The target is a DUF4442 domain-containing protein from Opitutae: MKATDLALNRALGILDAPAGADHLLEMPFTPLVQNHLGTMHAAAQFALAEAASAECLQRHFGATLGPVFAVMRGVEVGYRRPATGDLLAYGQPDASTLTGLIDTLRHRGRTKAVILIDLKDRTGTLTFHGQFEWFISLAPPTPP

The starting design is a 93-residue minibinder: SKKLARLIRKAMKRHKKIIKKGIKAVGSPAPVVGLVKEFDALSKKINKALDEAAAMPDGSPAKNAKEREVRRLISEQNPVYVKILDILEAAAQ

The site on the target is mostly helical, spanning Arg59 to Thr64 and Ala95 to Arg106, with Gln92 on a strand and Asp22 in a loop. Its Leu98 and Ile102 offer hydrophobic surface, while Asp103 and Arg106 offer charge. The binder meets it with helices 1 and 3, and every edit is to the binder. All structures and binding outcomes here are computational estimates, and none has been measured.

## Candidate 1: Arg14 and Tyr81

The predicted outcome of Arg14 to Thr with Tyr81 to Met is a large loss of binding. In the starting design, both residues hold the target's Asp103, arginine by a salt bridge and tyrosine by a hydrogen bond. Neither replacement is likely to do that job, though the variant cannot be placed reliably on the target.

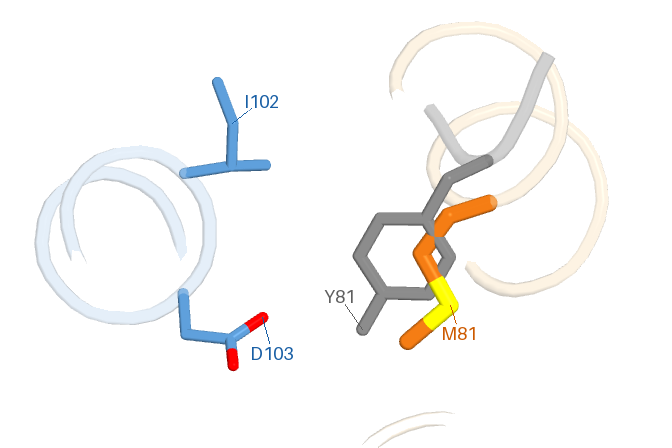
Tyr81 to Met, with the old side chain gray, the new one orange, and target Ile102 and Asp103 blue. In every panel, a dashed line is a polar contact in that particular model; the discussion ignores those that don't recur across predictions.

## Candidate 2: Arg71 and Val82

With Arg71 to Lys and Val82 to Glu, modelled binding comes out far weaker than for the starting design. Arg71 originally touches target Gln92 and Leu98, and Val82 rests against target Thr64 and Ile102. No dependable pose emerges. Burying glutamate's charge could be costly, but either edit may contribute.

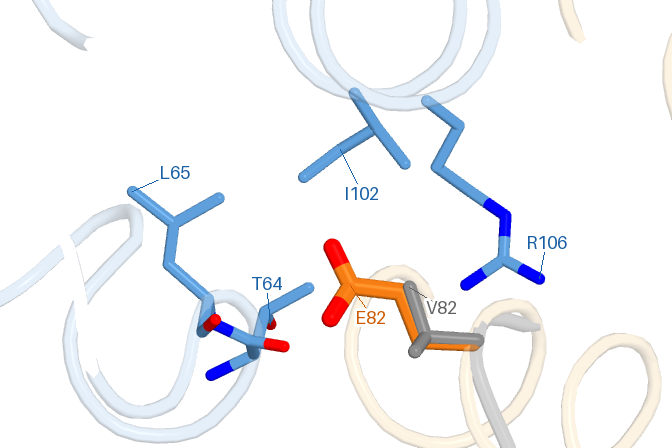
Val82 to Glu, laid onto the earlier pose, near target Thr64, Ile102 and Arg106.

## Candidate 3: Ala11

As a result of Ala11 to Tyr, predicted affinity decreases. Alanine, on helix 1, sits against target Thr99, and tyrosine reaches Gly100 as well. However, the binder's Arg14 loses its hydrogen bond to the Thr99 backbone, suggesting that the bulky ring disturbs a close fit.

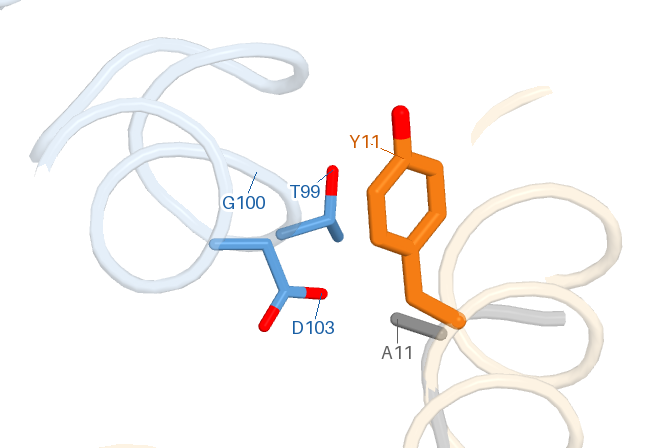
Ala11 to Tyr beside target Thr99, Gly100 and Asp103.

## Candidate 4: Leu7 and Arg68

With Leu7 to Pro and Arg68 to Leu, computed binding stays put. Leu7 only grazes the target, and proline makes no lasting contact. On helix 3, leucine gives up Arg68's salt bridge to target Asp22, so that bridge seems dispensable here. Neither edit is kept.

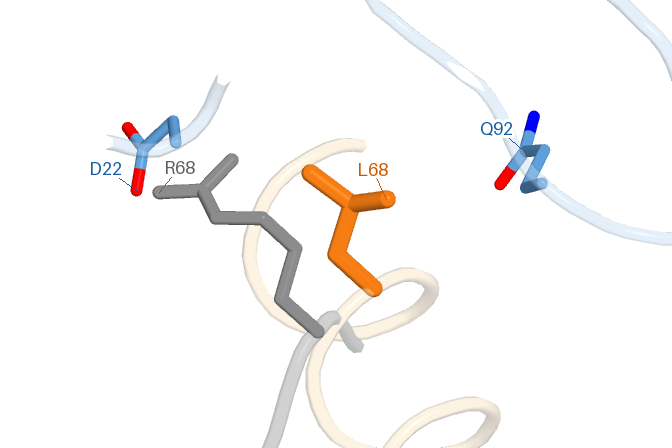
Arg68 to Leu with target Asp22 and Gln92.

## Candidate 5: Ile18 and Pro29

For predicted binding, Ile18 to Glu with Pro29 to Lys is neutral. Ile18, on helix 1, just brushes target Asp103, and Pro29 lies in a loop outside the interface. Neither new charge finds a steady target partner, and the starting design remains the best so far.

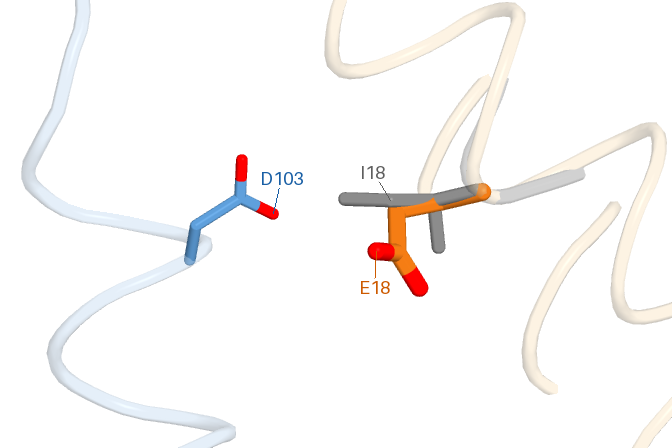
Ile18 to Glu near target Asp103.

## Candidate 6: Arg14 and Arg68

The outcome of Arg14 to Met with Arg68 to Glu is a large loss of predicted binding. The arginines pair with target Asp103 and Asp22, respectively. Methionine has no charge to offer and glutamate may repel Asp22, although the new pose is too uncertain to confirm this.

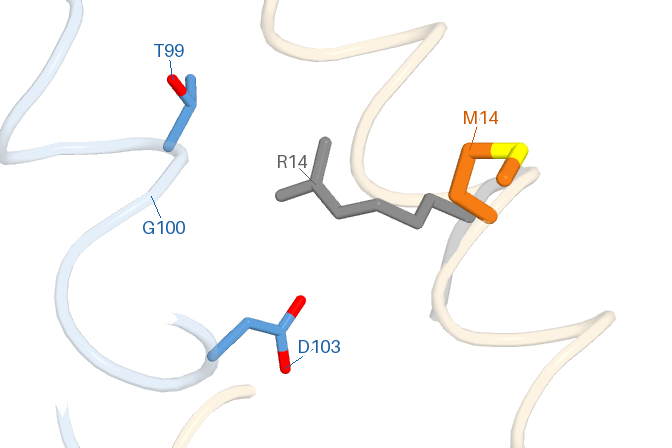
Arg14 to Met, laid onto the earlier pose, beside target Thr99, Gly100 and Asp103.

## Candidate 7: Arg71 and Pro79

With Arg71 to Ile and Pro79 to Val, modelled binding comes out stronger. Isoleucine drops arginine's hydrogen bond to target Gln92 but still lies against Gln92 and Leu98. Valine keeps proline's contact with target Thr64 and restores a backbone NH, which may steady helix 3.

Elsewhere, new hydrogen bonds link the binder's Ser75 to target His60, and its His15 and Asn78 to the target backbone. Credit cannot be divided between the edits, and both enter the best design so far.

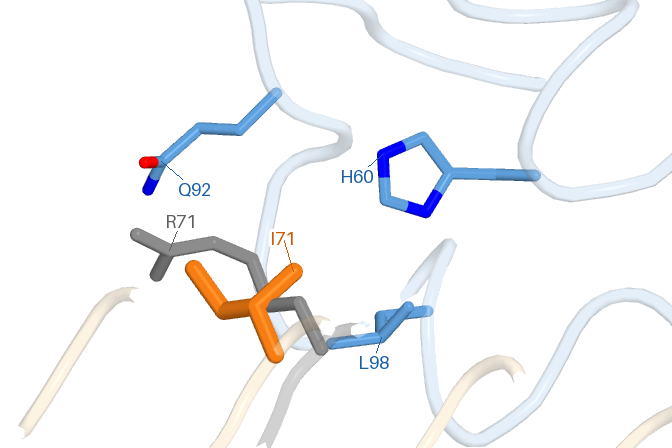
Arg71 to Ile among target His60, Gln92 and Leu98.

## Candidate 8: Arg68

As a result of Arg68 to Tyr, expected affinity decreases sharply. The salt bridge to target Asp22 gives way to a glancing contact with Gln92. Candidate 4 loses that bridge without harm, so the contacts alone don't explain the drop. The ring may simply fit poorly.

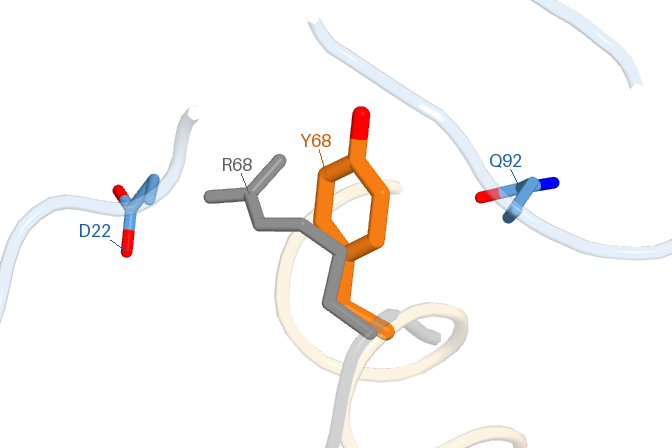
Arg68 to Tyr with target Asp22 and Gln92.

## Candidate 9: His15 and Ser75

With His15 to Lys and Ser75 to Thr, computed binding goes up. On helix 1, lysine retains the hydrogen bond to the target's Thr99 backbone but loses the one to Asp103. On helix 3, threonine preserves serine's hydrogen bond to target His60 and adds packing, plausibly through its extra methyl group. Either edit could be responsible, and both carry forward.

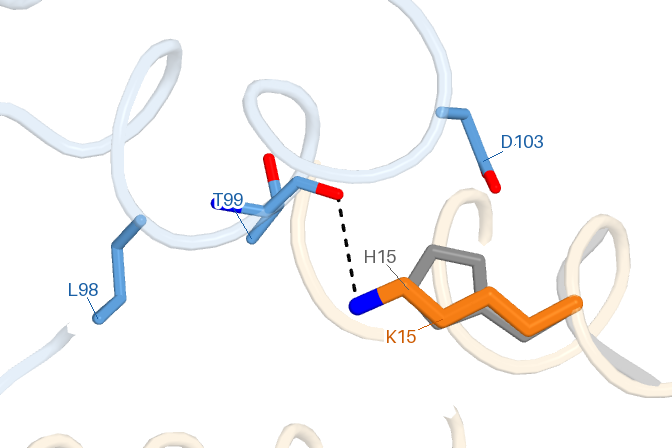
His15 to Lys beside target Leu98, Thr99 and Asp103.

## Candidate 10: Leu7 and Asn78

For predicted binding, Leu7 to Ala with Asn78 to Gln is detrimental. Leu7 now rests on target Ala95 and Thr99, whereas alanine hardly reaches the surface. Glutamine still touches target Ile102 but loses asparagine's hydrogen bond to the Leu98 backbone, perhaps because it is too long.

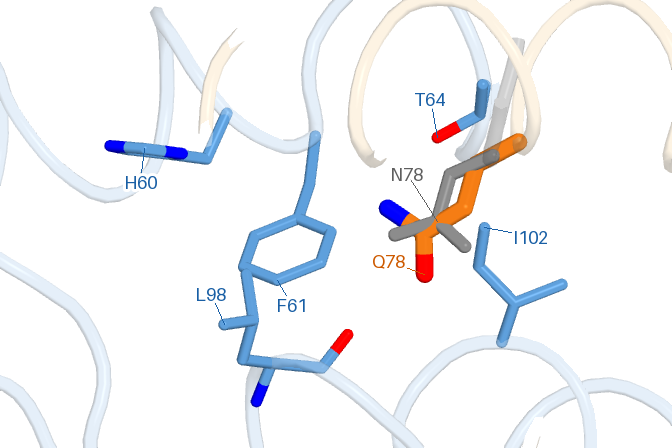
Asn78 to Gln among target His60, Phe61, Thr64, Leu98 and Ile102.

## Candidate 11: Ile8

The outcome of Ile8 to Ala is a predicted gain in binding, and the edit is kept. Both side chains only skim target Thr99, so direct contact explains little. The binder's Leu7 now meets target Ser96, hinting that a smaller neighbour lets helix 1 settle differently.

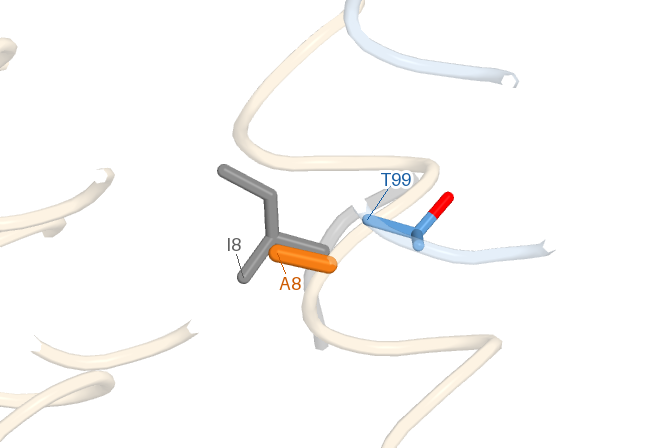
Ile8 to Ala near target Thr99.

## Candidate 12: Lys3 and Asn78

With Lys3 to Asp and Asn78 to Gln, modelled binding comes out weaker than for the best design so far. Position 3 is marginal to the interface either way. Glutamine again misses the target's Leu98 backbone, and both it and the binder's Val82 lose their hold on target Ile102, making position 78 the likelier cause.

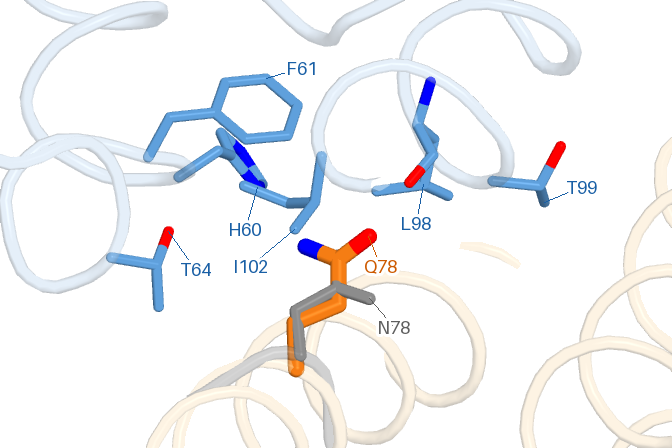
Asn78 to Gln with target residues including Leu98, Thr99 and Ile102.

## Candidate 13: Ala62

After Ala62 to Glu, expected affinity holds. Neither side chain makes steady contact with the target from this part of helix 3, which probably explains why a charge is tolerated. The edit is not kept.

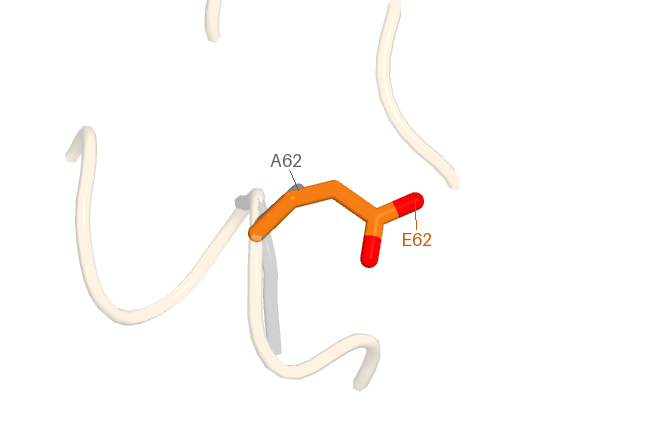
Ala62 to Glu, with no target residue close enough to draw.

## Candidate 14: Leu7

With Leu7 to Ala alone, computed binding stays about the same. Leucine touches target Ala95 and Ser96, and alanine retains the Ala95 contact. This points to Asn78 to Gln as the trouble in candidate 10, though the surrounding design differs slightly. Leu7 stays.

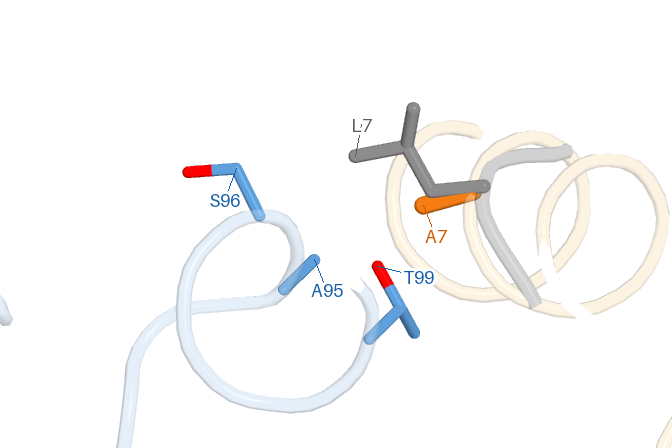
Leu7 to Ala beside target Ala95, Ser96 and Thr99.

## Candidate 15: Leu4 and Thr75

For predicted binding, Leu4 to Val with Thr75 to Val is detrimental. Position 4 still meets target Ala95, though nearby Leu7 on the binder loses target Ser96. At position 75, valine mimics threonine's shape against target His60 but cannot hydrogen bond to it. The missing hydroxyl is a plausible cause, but is not tested alone.

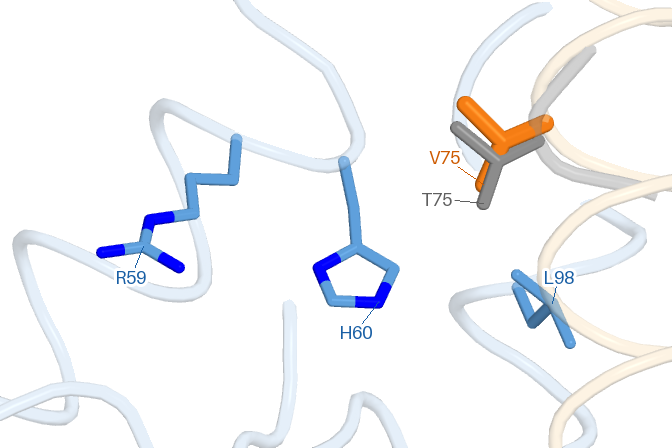
Thr75 to Val near target Arg59, His60 and Leu98.

## Candidate 16: Asn78 and Tyr81

The outcome of Asn78 to Val with Tyr81 to Arg is a large loss of modelled binding. Valine contacts target Thr64 and Ile102 but cannot bond to the Leu98 backbone. Arginine gives up tyrosine's packing on target Ile102 and Asp103 and forms a salt bridge to Asp103. Meanwhile, the binder's Arg14 loses its links to target Asp103 and Thr99, so the arginines may compete.

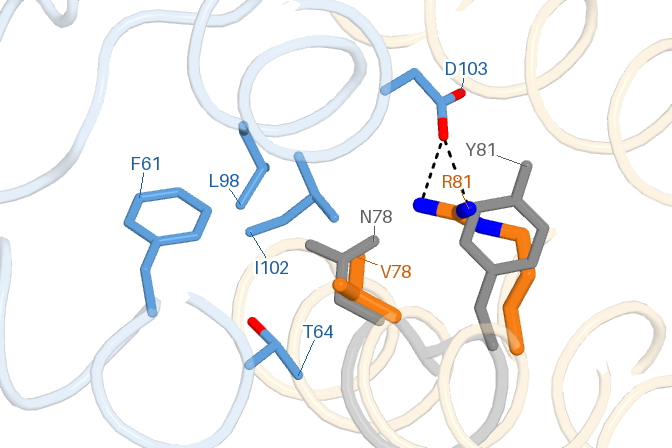
Asn78 to Val and Tyr81 to Arg among target Thr64, Leu98, Ile102 and Asp103.

## Candidate 17: Thr75 and Asn78

With Thr75 to Tyr and Asn78 to Ser, predicted binding comes out far weaker. Tyrosine leans on target His60 without threonine's hydrogen bond. Serine loses the bond to the target's Leu98 backbone and scarcely reaches Ile102. Both replacements carry hydroxyls, but apparently at unsuitable distances.

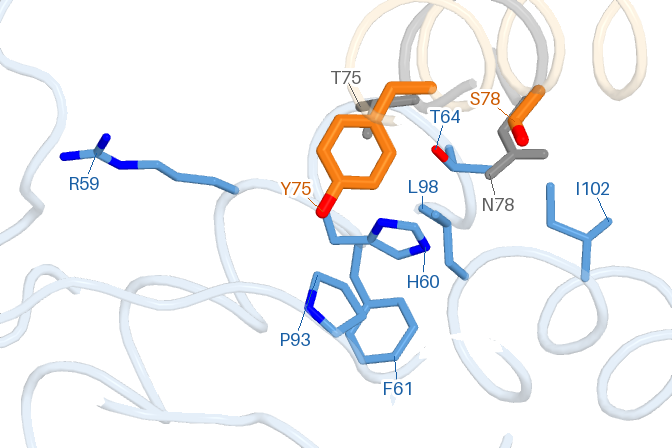
Thr75 to Tyr and Asn78 to Ser with target residues including His60, Leu98 and Ile102.

## The resulting design

Candidate 11 is the best overall, with a confidently modelled interface and far better predicted binding than the start. It carries Ile8 to Ala, His15 to Lys, Arg71 to Ile, Ser75 to Thr and Pro79 to Val.

Its sequence is: SKKLARLARKAMKRKKKIIKKGIKAVGSPAPVVGLVKEFDALSKKINKALDEAAAMPDGSPAKNAKEREVIRLITEQNVVYVKILDILEAAAQ

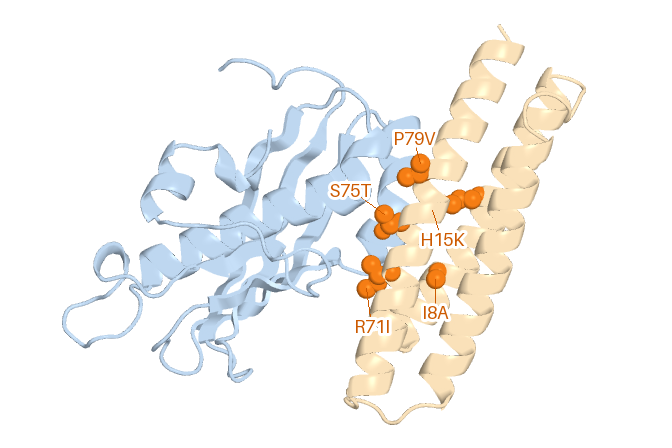
The whole complex, with the target pale blue, the binder pale orange and side chains that differ from the start as orange spheres.

## What this target wants

On the binder's helix 3, the predictions favor hydrophobic packing around well-placed hydrogen bonds. Ile71 and Ile74 cover target Leu98, while Val79 and Val82 cover target Thr64. Position 75 suits a compact hydroxyl residue facing target His60, position 78 an asparagine reaching the target's Leu98 backbone, and position 81 a tyrosine spanning target Ile102 and Asp103. The binder's Leu85, Asp86 and Glu89 engage target Arg106, though no candidate tests them.

On helix 1, they favor small residues at 8 and 11, with Arg14 pairing with target Asp103 and joining Lys15 in bonding to the target's Thr99 backbone. Binder positions 7, 18, 29 and 62 appear more forgiving.

The predictions argue against tyrosine at 11 or 68. Less directly, from paired edits, they also argue against replacing Arg14 or Tyr81, leaving proline at 79, putting a charge at 82, or giving up the hydrogen bonds at 75 and 78.